# Side-chain recognition in a minibinder for 3-hydroxyacyl-[acyl-carrier-protein] dehydratase

The target is a 3-hydroxyacyl-[acyl-carrier-protein] dehydratase from Bacteroidota, an enzyme of fatty acid synthesis.

Target sequence: MNPLLNNYQIQQLLPHRYPIQLVDQVIEFEENKEIIALKAIGIGEPALRGHFPNFPIMPGVLLVEALGQTCALLLELTRRQWKVGDDFNVSDEQSLGVLGGVKVKMLKPVLPGTLVKLKATLDWSKGPASSLNVVAYDAINEKKIFVRGSILVAMAPKSSLSS

Its site combines a loop spanning P15 to I20, a helical surface bearing V61, L62 and E65, and a strand running from L96 to K103. The binder has 72 residues and faces this site with the first and third of its three helices.

Starting binder: MDLDEWALQALELKFRVANALFNDRDVEEARAAIDAFESFLDNNEGDKNSEEVGRNVLSIYREFLEALEASQ

A model of the two together, with the target as the first chain:
């Protein structure tokens, strides 16, 4: 499967890096509407070390962060007016998405061996802030929902931030 | 601290700040959470990129705290 955006292209859009870069690929995108990304959960995932010796589970906080990064990708690609099939131009300044309100339910644990789809759908925007509906679900059994809810995101250009 | 451990703790602190600012709208907890996040960054070495991202996020959250304080 050829993604719409691979890992390297995601790194050009958002500043997050290992071990906090939590989106592997983008596979679907509709400008100003919705995005679907992928995160593969392998047994070698760093976050599974010691969480728990006989019962490895992906920490919920990382799934929420992955959903937040997915929201930021939708908003950033929309801001750039990127169209599916366009050449990807990395000359534009990166933006940093800051999570506002997070209202999500953790419905099922994510175990090693799972390919997770991360879906973000724009609900509303007001100035720099956007509210998005989010779902993390199993790519193979799409009725198996791990996390569902809404996230408020504010986007800021990286150069506008003080150190 | 292992880089994995650093990342999880940083994210938990970040979510504590966001919850206080936006869900609870609790100035005292938001201030405490921001202070805890900053203290964590000051006292625990992560990789350079992740530390920079964390401090930029913290800077933005301080602006939201100021706005929340002014609204009360």
């Amino acid at each position: 499967m050829n993604p719409l955006l691979n890992n390297y292209q995601i790194q050009q859009l958002l500043p997050h890096r290992y071990p906090i870069q939590l989106v592997d690929q983008v596979i679907e995108f509709e400008e100003n509407k919705e995005i679907i990304a992928l995160k593969a959960i392998g047994i070698g995932e760093p976050a599974l070390r010691g969480h728990f010796p006989n019962f490895p589970i992906m920490p919920g906080v990382l799934l929420v962060e992955a959903l937040g990064q997915t929201c930021a990708l939708l908003l950033e690609l929309t801001r750039r007016q990127w169209k599916v099939g366009d050449d990807f131009n990395v000359s534009d300044e990166q933006s940093l998405g800051v999570l506002g309100g997070v209202k999500v339910k953790m419905l099922k644990p994510v175990l090693p061996g799972t390919l997770v789809k991360l879906k973000a759908t724009l609900d509303w925007s007001k100035g720099p802030a956007s509210s998005l509906n989010v779902v993390a679900y199993d790519a193979i059994n799409e009725k198996k929902i791990f996390v569902r809810g809404s996230i408020l995101v504010a986007m800021a250009p990286k150069s506008s931030l003080s150190s | 601290m292992d880089l994995d451990e650093w990342a999880l703790q940083a994210l938990e602190l970040k979510f504590r700040v966001a919850n206080a600012l936006f869900n609870d709208r609790d100035v005292e907890e938001a201030r405490a959470a921001i202070d805890a996040f900053e203290s964590f960054l000051d006292n625990n070495e992560g990789d350079k990129n992740s530390e920079e991202v964390g401090r930029n996020v913290l800077s933005i959250y301080r602006e939201f705290l100021e706005a929340l304080e002014a609204s009360q």

All structures and binding effects here are computed, not measured, and may be mistaken. Each candidate mutates the incumbent, the best binder so far, and is compared with it.

## F15A and F22M

Together, F15A and F22M are predicted to be deleterious. In the incumbent's first helix, F15 rests against target V61, V64, E65 and L99, while F22 covers target G100 and G101. The candidate cannot be placed reliably. Lost aromatic surface is a plausible cause, though neither mutation can be blamed individually.

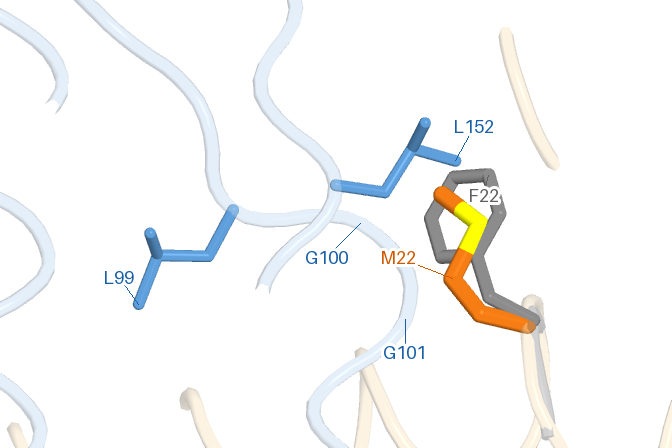
F22M overlaid on the incumbent's pose, with the old side chain gray, the new one orange, and target L99, G100, G101 and L152 blue. Dashes in these pictures mark polar contacts in a single prediction; the discussion ignores those that don't recur across predictions.

## N23R

The calculation disfavors N23R. Binder N23, in helix 1, hydrogen-bonds to the backbone of target V102. The candidate's pose is uncertain, but arginine may be too long to replace a compact amide beside the strand.

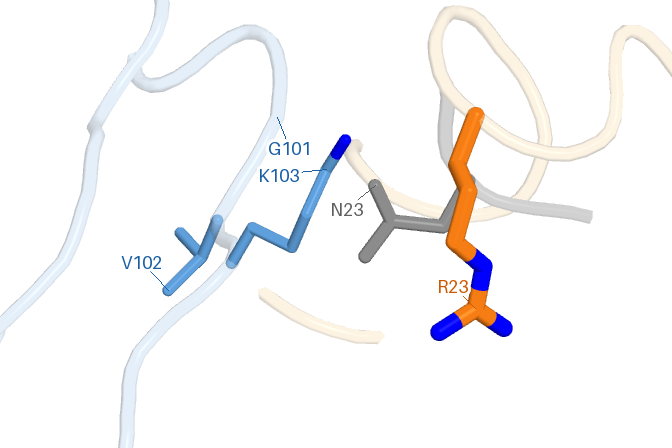
N23R beside target G101, V102 and K103.

## N49L

N49L is predicted to be neutral and is not retained. This helix 3 asparagine hydrogen-bonds to the backbone of target P15 and lies against R17, whereas leucine only grazes R17. The hydrogen bond apparently contributes little overall.

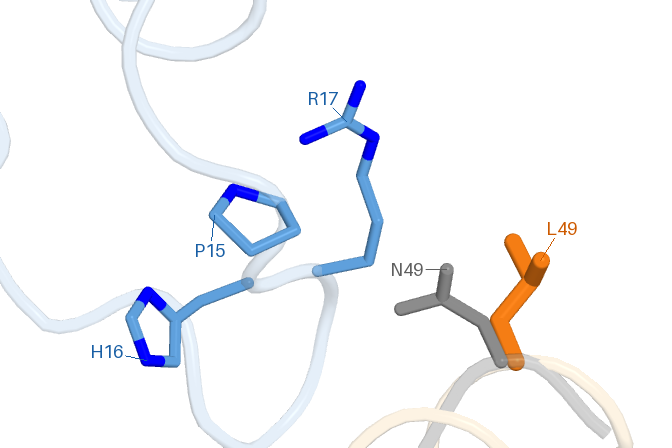
N49L near target P15, H16 and R17.

## L3Y

With L3Y, computed binding goes down. Leucine, at the start of helix 1, meets target P19. The larger tyrosine may fit poorly against the loop, although there is no dependable pose to confirm this.

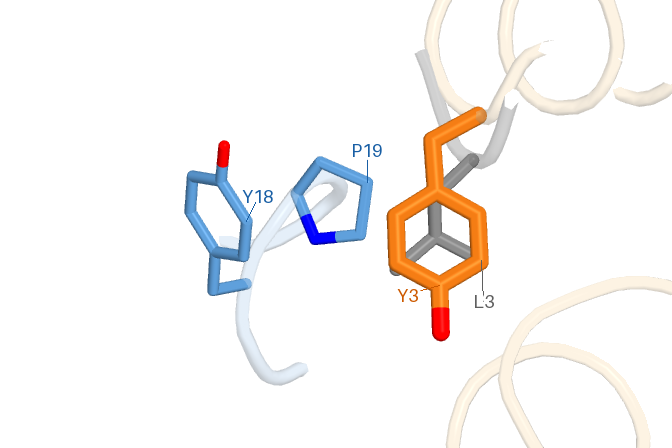
L3Y with target Y18 and P19.

## S59L

S59L is disfavored by the calculation. This helix 3 serine has no persistent target partner, and the candidate's placement is unresolved, so contacts do not explain the result.

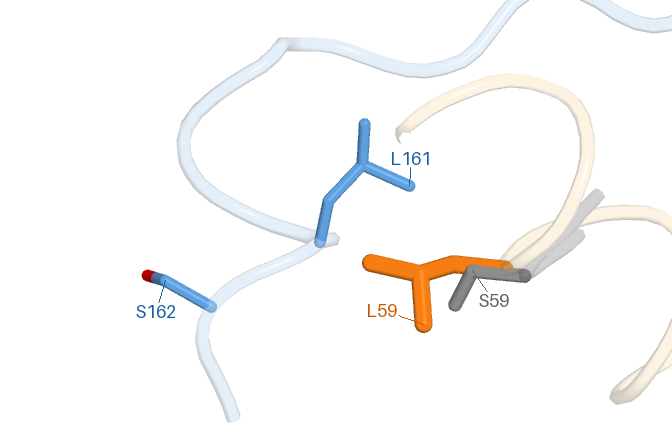
S59L near target L161 and S162.

## D47S

Computed binding goes up with D47S, which enters the incumbent. Aspartate, in a binder loop, brushes target Y18 and P19; serine brushes only Y18. Such faint contacts explain little, though shedding a charge at the interface rim may help.

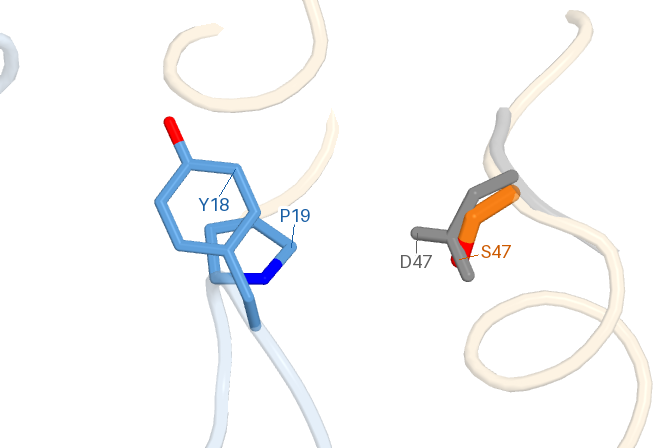
D47S beside target Y18 and P19.

## A30I

A30I is predicted to be strongly deleterious. The alanine lies in helix 2, without lasting target contact, and the candidate has no trustworthy pose. A bulky, branched side chain might disturb the packing among the binder's own helices.

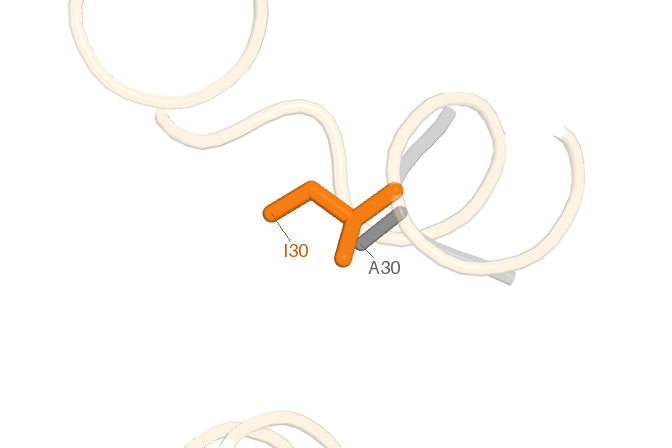
A30I overlaid on the incumbent's pose, with no target residue close enough to draw.

## L8I

The modelled interface improves with L8I, and the mutation is carried forward. In helix 1, isoleucine keeps leucine's contacts with target P59 and L62 and adds V61. Branching nearer the backbone seems to suit this nonpolar patch. Elsewhere, binder L3 gains target Y18, while binder F64 loses target A154.

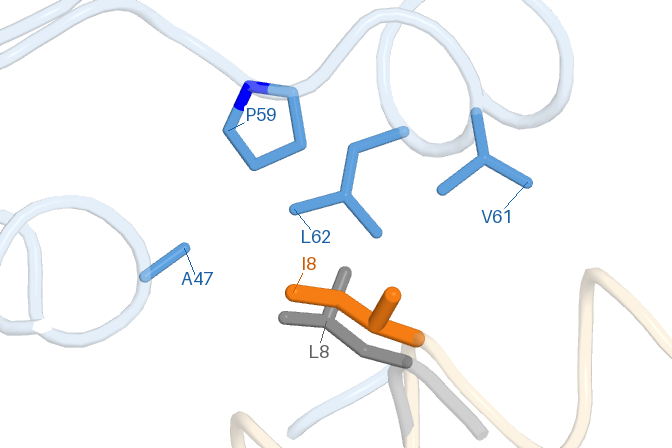
L8I among target A47, P59, V61 and L62.

## D4P and E12N

When D4P and E12N are combined, computed binding goes down sharply. Both lie in helix 1. Aspartate touches target P46 and A47, but proline keeps only P46; glutamate rests on target V61, which the shorter asparagine scarcely reaches.

Binder L3, A7 and N56 also lose target Y18, P19 and L161, respectively, while binder I60 gains target A156 and binder F64 regains A154. This suggests a shift in how the binder sits, which cannot be assigned to either mutation alone.

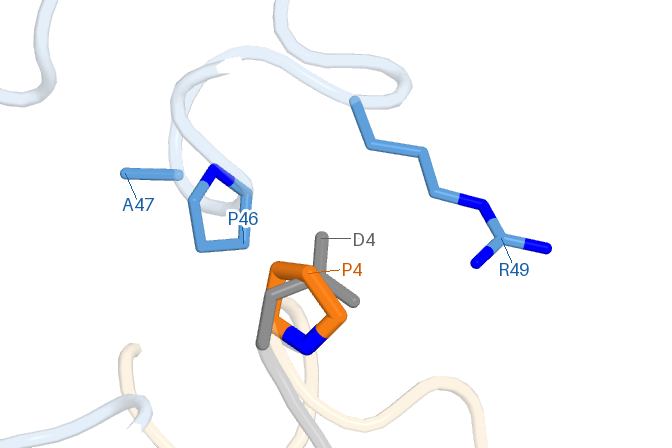
D4P with target P46, A47 and R49.

## Y61A

The modelled interface deteriorates with Y61A. From helix 3, tyrosine leans on target V98 and hydrogen-bonds to the backbone of L99. Alanine, lacking both ring and hydroxyl, does neither. A new contact between binder K14 and target L99 evidently fails to compensate.

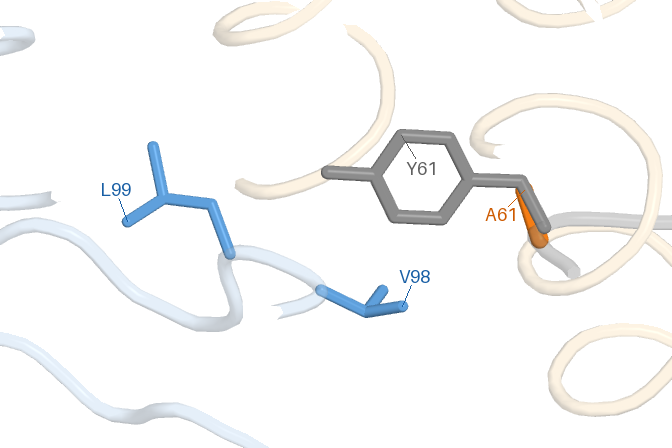
Y61A beside target V98 and L99.

## N49D and G54L

N49D with G54L is strongly favored by the calculation, and both helix 3 mutations join the incumbent. Aspartate stays against target R17 but gives up asparagine's hydrogen bonds to the P15 and R17 backbone. Leucine reaches target I20, where glycine makes no stable contact. In helix 1, D4 gains a hydrogen bond to target Y18, W6 meets target P19, and F15 extends to target V102.

Leucine could both bury I20 and stiffen the helix, since it forms helices more readily than glycine. Neither mutation is tested alone, however, so the credit belongs to the pair.

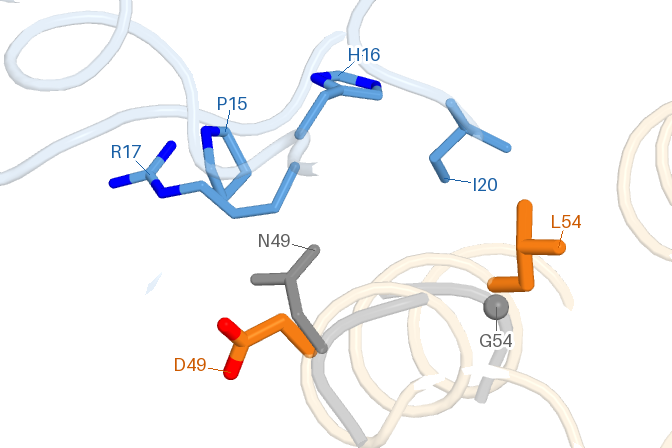
N49D and G54L along target P15, H16, R17 and I20.

## S50A

S50A leaves computed binding about level, so the incumbent stands. This helix 3 serine hydrogen-bonds to the backbone of target R17 and Y18 and touches I20; alanine retains only the I20 contact. The bonds may do little more than repay the cost of removing the hydroxyl from water.

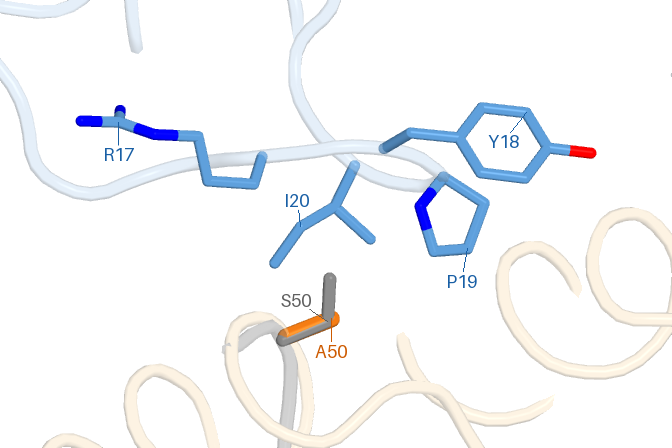
S50A with target R17, Y18, P19 and I20.

## V53Y and N56I

The pairing of V53Y and N56I in helix 3 is predicted to be neutral and is set aside. Tyrosine preserves valine's contacts with target P15, H16 and I20 and adds a hydrogen bond to H16. Isoleucine forfeits asparagine's contact with target L161. Binder V57 moves from target L96 to V98, and binder D4 loses its bond to target Y18. Gains and losses may cancel.

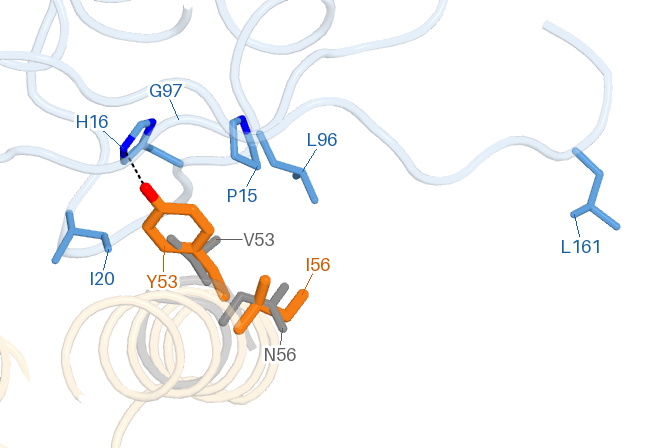
V53Y and N56I with target P15, H16, I20, L96, G97 and L161.

## K14L

K14L is predicted to be deleterious. The helix 1 lysine forms a salt bridge with target E65, whereas leucine finds no regular partner. Binder L11 also loses target I20, and binder F15 loses target V102. Charge pairing probably matters here.

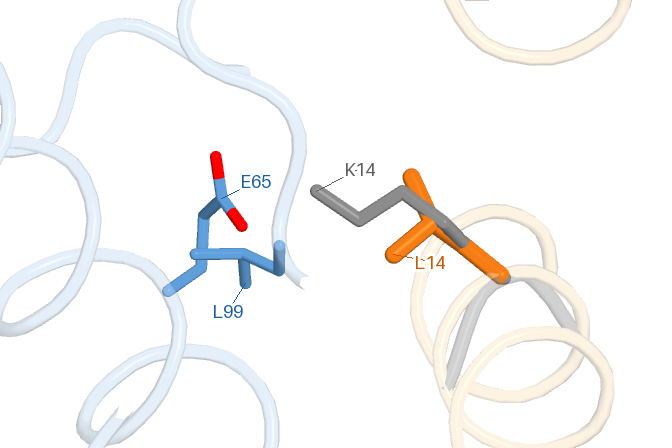
K14L near target E65 and L99.

## L3I

The calculation is largely indifferent to L3I, and leucine stays. Both isomers contact target Y18 and P19. Given the tyrosine result, this position appears to prefer a medium aliphatic side chain, however it branches.

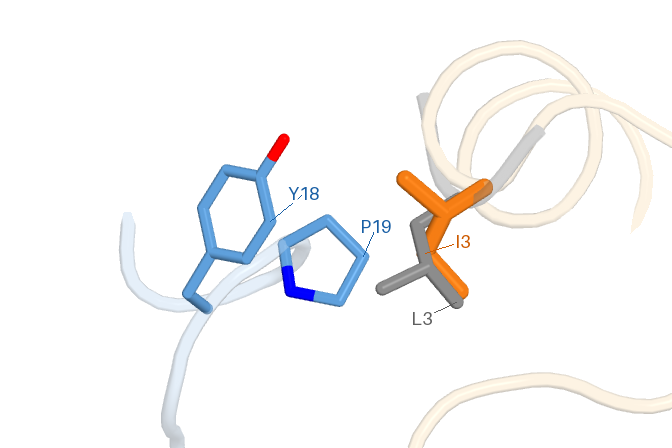
L3I beside target Y18 and P19.

## K14R

Computed binding holds roughly steady with K14R, which is not adopted. Arginine preserves the salt bridge to target E65 and also touches L99. Binder D4 gains a salt bridge to target R49, and binder I8 and A18 pick up target V61 and G100, but binder N56 and V57 lose target L161 and L96. Set beside K14L, this points to positive charge as the useful property.

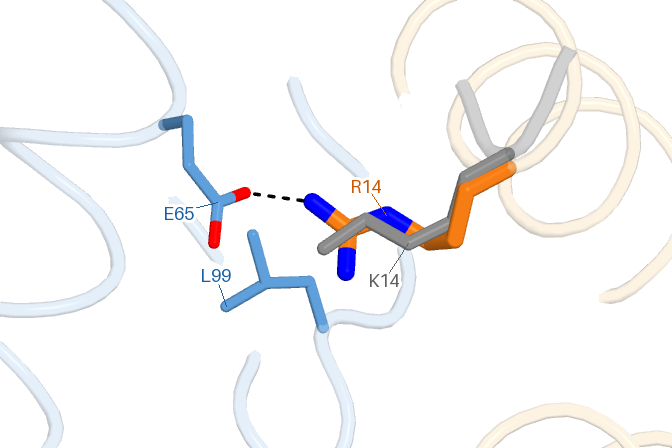
K14R with target E65 and L99.

## The final design and the target's preferences

The best design carries L8I, D47S, N49D and G54L. The calculation favors it by a wide margin over the start and models its interface with confidence.

Final binder: MDLDEWAIQALELKFRVANALFNDRDVEEARAAIDAFESFLDNNEGSKDSEEVLRNVLSIYREFLEALEASQ

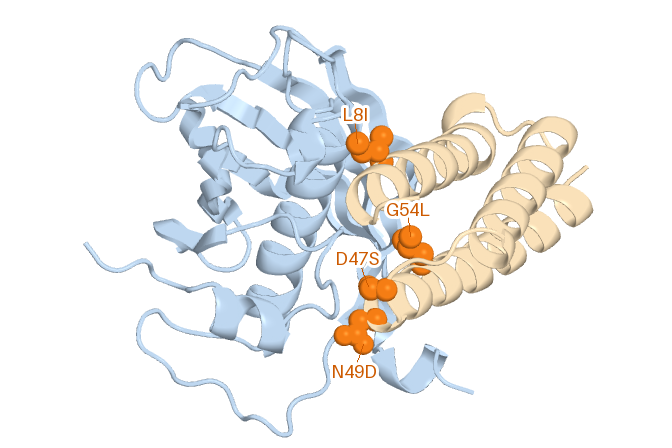
The final complex, with the target pale blue, the binder pale orange, and side chains that differ from the start as orange spheres.

On binder helix 1, the predictions favor a medium aliphatic residue at position 3, isoleucine at 8 against target P59 and L62, a positive charge at 14 opposite target E65, and asparagine at 23 for the backbone of target V102. They also support keeping binder F15 and F22, as well as D4 and E12, although that evidence comes from paired mutations.

On helix 3, they favor tyrosine at 61 against the target strand, and aspartate at 49 together with a leucine at 54 that reaches target I20. In the preceding loop, serine is preferred to aspartate at 47, and in the final model it bonds to the backbone of target Y18. Hydrogen bonds from binder positions 49 and 50 appear dispensable.

The predictions argue against stripping aromatic rings from the interface, removing the charge at 14, or placing tyrosine at 3 or arginine at 23. They also discourage larger hydrophobic residues at 30 and 59, even though neither original residue steadily touches the target.